Substitutions in a minibinder against a rosid RING-type domain-containing protein

The target was a RING-type domain-containing protein from rosids.

Target sequence: MDGPPGNDCCAICHGHFNIACQANCSHWFCGDCIMLVWHHGSVLQPCKCPLCRRQITLLVPGEASLRERNDPNVAEVLGKIERYNHLFGGNTSSLVQPDPHQKATAKTRTEL

Starting binder sequence: SLSKRIRRIIRKFRRKYRDPRGERILKFLLNDIDELSKKEVEKLEEALNGSYESFEEELARVIRRIMQ

Computed backbone of the complex, before any changes:
């Protein structure tokens, strides 16, 4: 699915999606709206979805947002999303099951 | 250099607190070193001598500025 459902609106601002992005819990938000939610909380942790309360570790911009990336305002929001994903995850961690032994091993394998 | 100072902060932080979340955030700063000022690095160094809470507060201040 390339974007939010056509008759839906952002649960945060209650308006049309602007620079929509999809959280790992599958809910859609305006990019700026979900970044603002994060900024109002502890920025050292991922924010929680305002709809389902699950932790947001990945925000995926919608296809329309990516097509508009030449707009400086859109590029700015997309950059914030990219850095959020870099800070809190947004890799293939959902494809790798957590393992207490592997966590301990990774913790002791500090690079550099 | 600022990179060298951040790597030293990471090493001291790891030894003092053993907090993987905080270490991950400090490594994020290392990858974004061009966004950091000398004064911010100095404040992080100074805060590392205090409580965990004071260091966390300073780290949050830097992240808020970078991500605004």
């Amino acid at each position: 699915m390339d974007g939010p459902p056509g008759n839906d609106c952002c649960a945060i601002c209650h308006g049309h999606f602007n620079i929509a992005c999809q959280a790992n819990c599958s809910h859609w938000f305006c990019g700026d709206c979900i970044m603002l939610v994060w900024h109002h909380g502890s920025v050292l942790q991922p924010c929680k979805c305002p709809l389902c309360r699950r932790q947001i570790t990945l925000l995926v911009p919608g296809e329309a947002s990516l097509r508009e990336r030449n707009d400086p305002n859109v590029a700015e929001v997309l950059g914030k999303i990219e850095r959020y994903n870099h800070l809190f995850g947004g890799n293939t961690s959902s494809l790798v099951q957590p393992d207490p032994h592997q966590k301990a091993t990774a913790k002791t394998r500090t690079e550099l | 250099s600022l990179s060298k100072r951040i790597r030293r902060i990471i090493r001291k932080f790891r030894r003092k607190y053993r907090d993987p979340r905080g270490e991950r955030i400090l490594k994020f700063l290392l990858n974004d070193i061009d966004e950091l000022s000398k004064k911010e690095v100095e404040k992080l160094e100074e805060a590392l001598n205090g409580s965990y809470e004071s260091f966390e507060e300073e780290l949050a201040r830097v992240i808020r500025r970078i991500m605004q």

All structures, and all judgments of whether a substitution altered binding, were computed rather than measured.

1. When Ile25Leu/Asp32Glu/Glu56Asp was introduced into the starting design, predicted binding was weakened. Binder Leu25 still lay against target Leu44 and Leu87, Asp56 stayed on Leu44, and the longer Glu32 formed a salt bridge with target Arg83. However, the binder shifted, and its Arg24 lost a hydrogen bond to the Leu87 backbone. That movement may have outweighed the salt bridge, but no single substitution could be blamed.

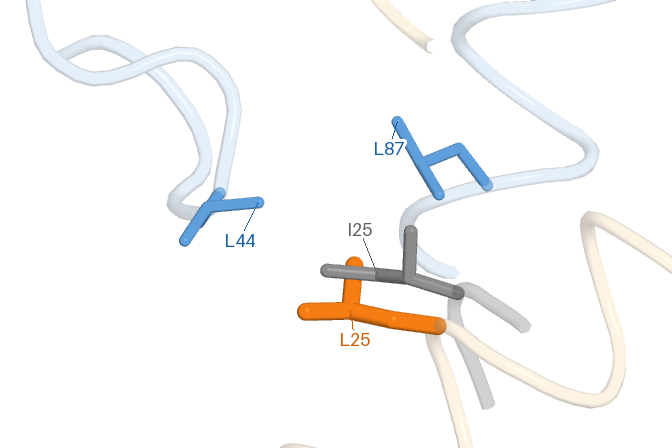
Ile25Leu beside target Leu44 and Leu87, with the old side chain in gray, the new one in orange and target residues in blue. In every panel, a dashed line is a polar contact in that particular model; the description keeps to bonds found in a majority of the models.

2. The main point about Pro20Asp/Ala60Val/Arg64Gln was that it greatly weakened the predicted interaction. Binder position 20 stayed clear of the target, while Val60 touched target Val43 as well as Leu44. In helix 4, Arg64 had hydrogen-bonded to the backbone of target His39 and Gly41, whereas the shorter Gln64 only rested on Val43. Losing these bonds was a plausible cause, though untested alone.

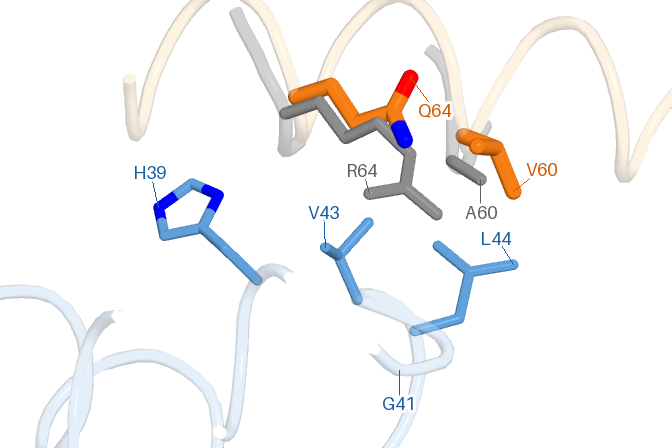
Arg64Gln and Ala60Val with target His39, Gly41, Val43 and Leu44.

3. Here Arg24Pro sharply lowered predicted binding. Binder Arg24 had bonded to the backbone of target Leu87 and leaned on Phe88; proline only grazed Leu87, and the binder moved. Lacking both arginine's reach and a backbone NH, proline may have distorted helix 2 besides removing contacts.

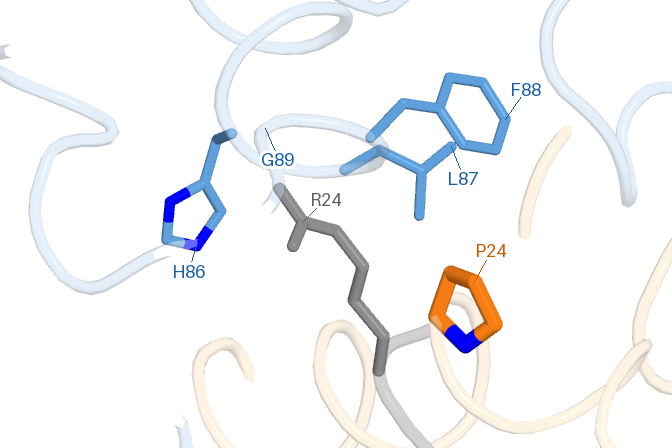
Arg24Pro with target His86, Leu87, Phe88 and Gly89.

4. With Glu23Ile, predicted binding was essentially unchanged, and the starting design was retained. Neither side chain at this helix 2 position engaged the target consistently, which probably explained why a charge could be exchanged for a hydrophobic group.

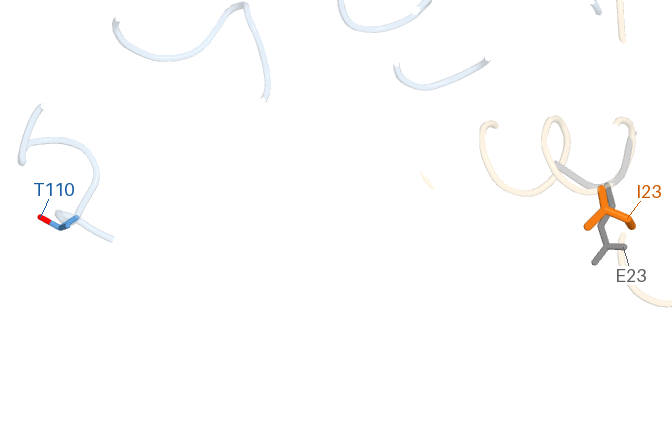
Glu23Ile with target Thr110.

5. The effect of Asn31Glu/Glu56Gln/Ile66Val was to strengthen the predicted interaction, making this mutant the best design so far. Binder Asn31 had merely rested against target His86, whereas Glu31 hydrogen-bonded to it, as suits a carboxylate beside an imidazole. Gln56 remained on target Leu44, and Val66 kept the bond from its own backbone to target Arg83. The new hydrogen bond was an attractive explanation, but the three contributions were not separated.

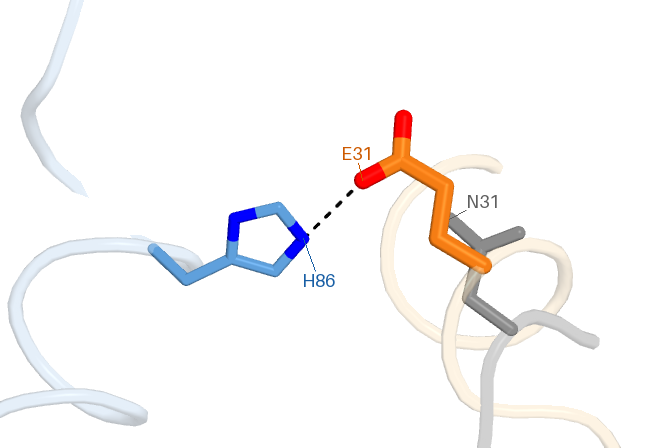
Asn31Glu with target His86.

6. Here Gln68Asn kept predicted binding about level with the best design so far and was not adopted. Both amides at the binder's C terminus only brushed target His39 and Lys80, so shortening the side chain apparently cost little.

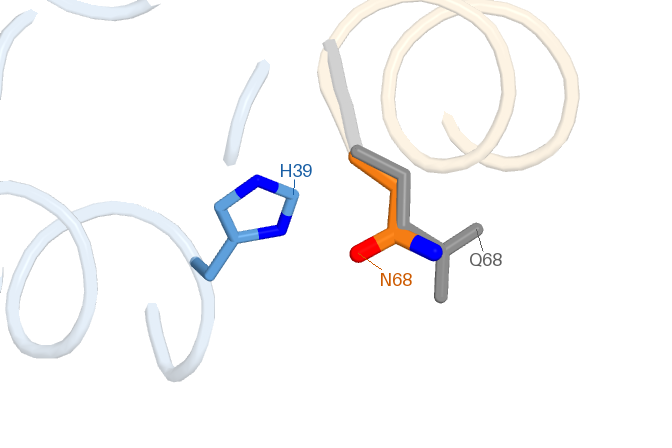
Gln68Asn with target His39.

7. When Met67Trp was introduced, predicted binding fell steeply. Binder Met67, at the end of helix 4, had nestled against target Trp38, Arg83 and Tyr84, with its backbone bonded to His39. The mutant could not be placed reliably on the target. A site that accommodated flexible methionine probably lacked room for a rigid indole.

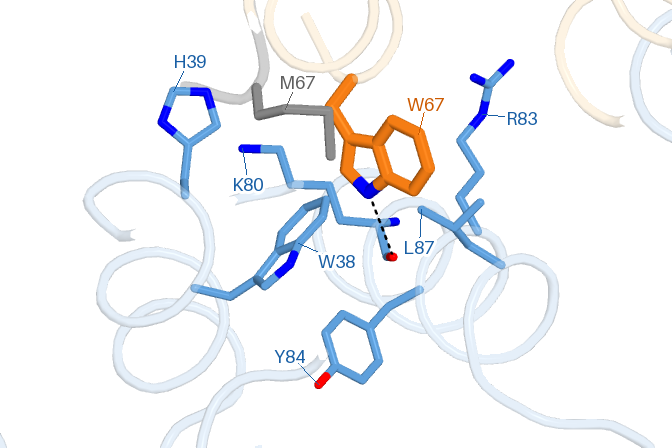
Met67Trp with target Trp38, His39, Lys80, Arg83, Tyr84 and Leu87.

8. The finding for Phe28Tyr was a weaker predicted interaction. In helix 2, the binder's ring kept its contacts with target His86 and Leu87 and also reached Arg83, while binder Arg24 gained a bond to the target Gly89 backbone. These contacts did not explain the decline, although partly burying the added hydroxyl may have been costly.

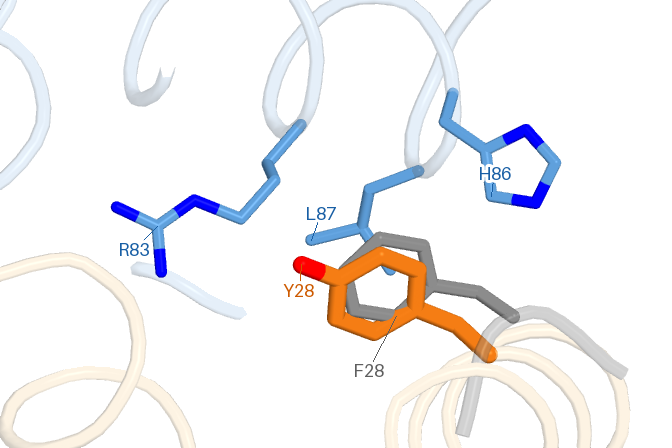
Phe28Tyr with target Arg83, His86 and Leu87.

9. Here Ser37Thr/Tyr52Phe/Ser54Ala held predicted binding roughly steady and was not carried forward. These conservative substitutions, the first in a binder loop and the others in helix 4, made no persistent target contact before or after.

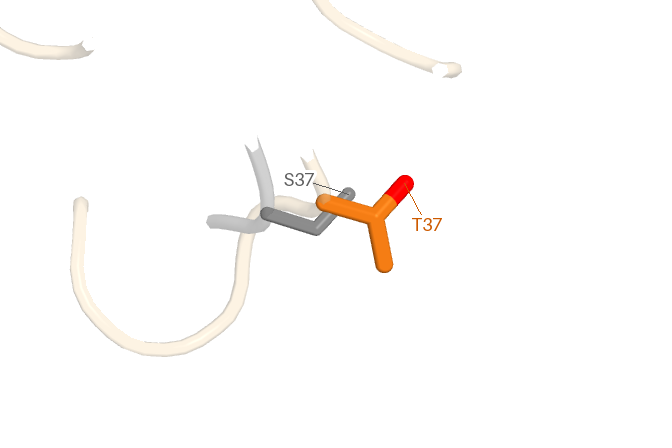
Ser37Thr, with no target residue near enough to be drawn.

10. When Arg24Leu/Phe28Thr/Ala60Phe was introduced, predicted binding was severely weakened, and no dependable arrangement of the complex emerged. In the best design so far, binder Arg24 only skimmed target Leu87 and Phe88, Phe28 covered His86 and Leu87, and Ala60 sat against Leu44. Removing a ring at position 28 could have left a gap, and adding one at 60 could have caused crowding, but the individual effects remained unknown.

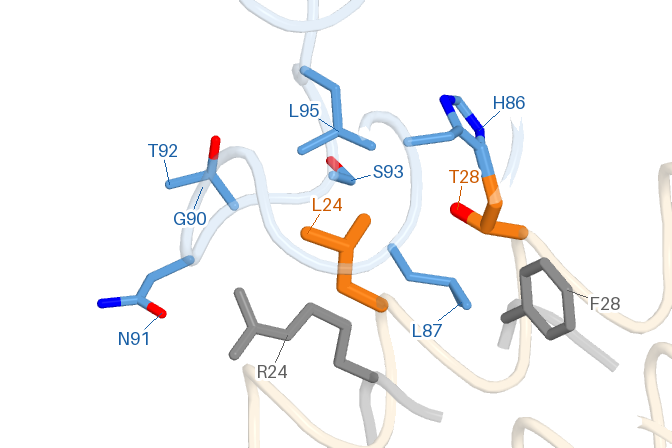
Arg24Leu and Phe28Thr with target His86, Leu87, Gly90, Asn91, Thr92, Ser93 and Leu95.

11. The consequence of Gln68Trp was a weaker predicted interaction. The binder's terminal glutamine had scarcely met the target, whereas tryptophan pressed against target Leu36, His39 and Lys80. The added contact did not account for the loss; since asparagine was tolerated, the indole's bulk may have been the difficulty.

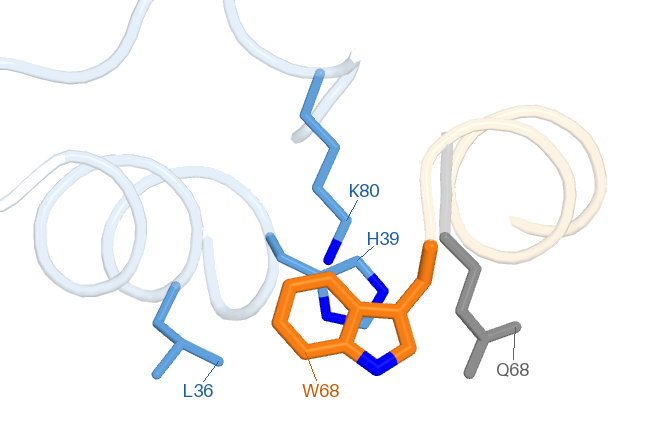
Gln68Trp with target Leu36, His39 and Lys80.

12. Here Glu31Asp left predicted binding about the same, and glutamate was retained. Binder Asp31 preserved the hydrogen bond to target His86 and also lay against that residue, suggesting that a carboxylate of either length could serve.

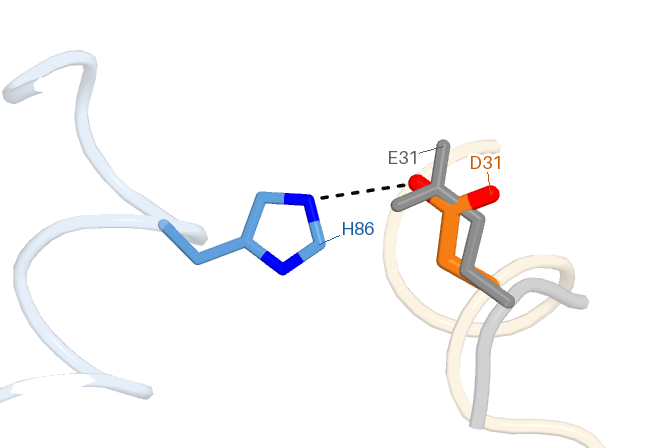
Glu31Asp with target His86.

13. When Asp32Asn was introduced, predicted binding improved, and this mutant became the best design so far. In the loop after helix 2, binder Asp32 had only grazed target Arg83, and Asn32 lightly touched both Arg83 and His86. Meanwhile, binder Glu35 formed a salt bridge with Arg83. Removing a neighbouring negative charge may have let Glu35 take up that pairing.

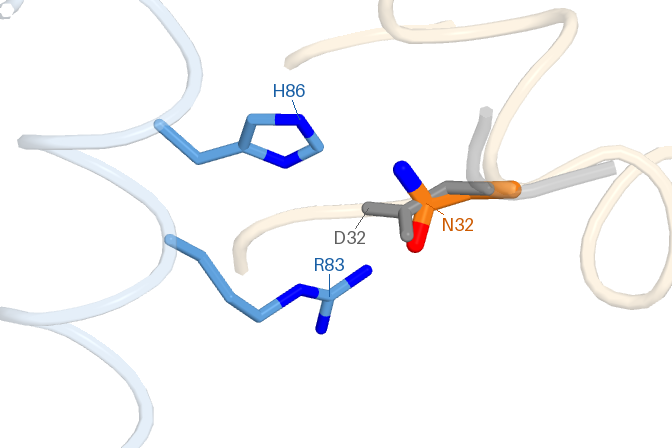
Asp32Asn with target Arg83 and His86.

14. The result for Arg21Glu was little change in the predicted interaction, and arginine was kept. Binder Arg21, in helix 2, had rested on target Gln45, a contact that glutamate lost. The binder shifted and its Ile63 gained contact with target Leu44, so the loss was perhaps minor or offset.

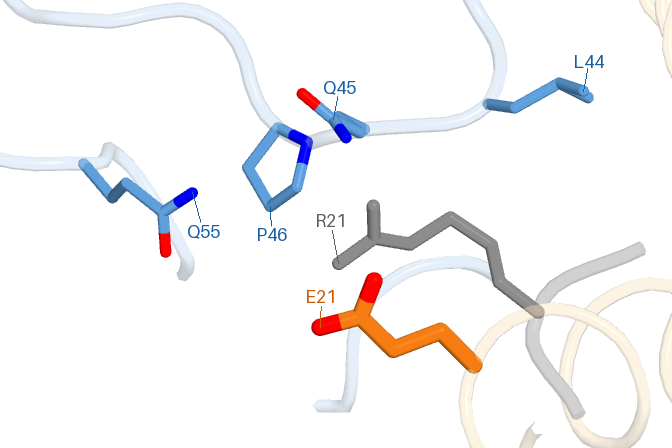
Arg21Glu with target Leu44, Gln45, Pro46 and Gln55.

15. Here Ile63Leu raised predicted binding and was carried into the best design so far. Both side chains at this helix 4 position lay against target Trp38, Val43 and Leu87, and binder Glu31 lost some contact with target His86, so the contacts offered no clear explanation. Leucine branches farther from the backbone and favors helices more than isoleucine does, and it may have fitted this hydrophobic patch better.

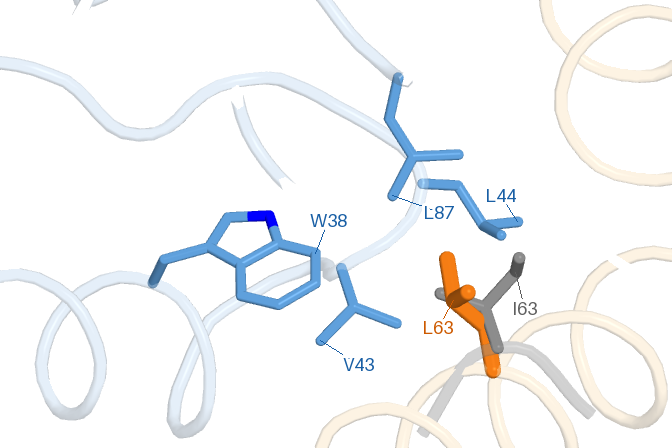
Ile63Leu with target Trp38, Val43, Leu44 and Leu87.

16. With Asp19Asn, predicted binding stayed much as it was, and the substitution was not kept. This binder loop position had no lasting target contact in either form, so its charge seemed unimportant.

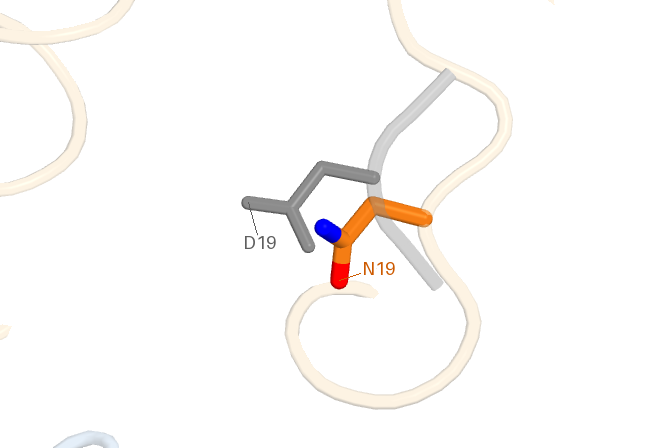
Asp19Asn, with no target residue within drawing range.

17. The outcome of Lys12Glu/Arg18Glu/Lys27Arg was an essentially unaltered predicted interaction, and it was not adopted. These binder positions, in helix 1, the following loop and helix 2, never settled against the target, which probably explained the tolerance of two charge reversals.

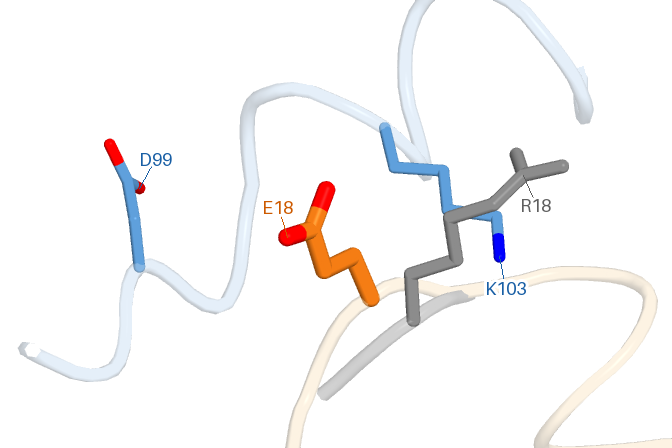
Arg18Glu with target Asp99 and Lys103, the previous binder being superimposed on the new pose.

The best design overall was mutant 15, which carried Asn31Glu/Asp32Asn/Glu56Gln/Ile63Leu/Ile66Val. It was predicted to bind far better than the starting design, and its interface was modelled with confidence.

Final binder sequence: SLSKRIRRIIRKFRRKYRDPRGERILKFLLENIDELSKKEVEKLEEALNGSYESFQEELARVLRRVMQ

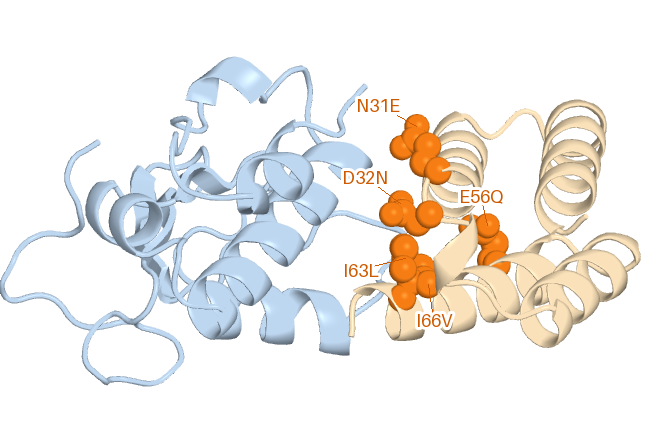
The final complex, with the target in pale blue, the binder in pale orange and side chains differing from the start as orange spheres.

The predictions favored close-fitting hydrophobic side chains from binder helices 2 and 4 over target Trp38, Val43, Leu44 and Leu87. Leucine was preferred to isoleucine at binder position 63, methionine to tryptophan at 67, and phenylalanine to tyrosine at 28. Binder Ile25 spanned target Leu44 and Leu87, while Gln56, Leu59 and Ala60 also covered Leu44.

Around this patch, the predictions favored polar partners. Target His86 accepted either carboxylate at binder position 31. In the final model, target Arg83 paired with binder Glu35 and hydrogen-bonded to neutral Asn32 and the Val66 backbone. Binder Arg24 bonded to the backbone of target Gly89, and Arg64 to that of His39 and Gly41. Both arginines appeared worth keeping, although Arg64 was only replaced alongside other substitutions.

The predictions argued against proline at binder position 24, tryptophan at 67 or 68, and tyrosine at 28. Additional contacts did not by themselves improve predicted binding, and mutants altered only away from the interface made little difference.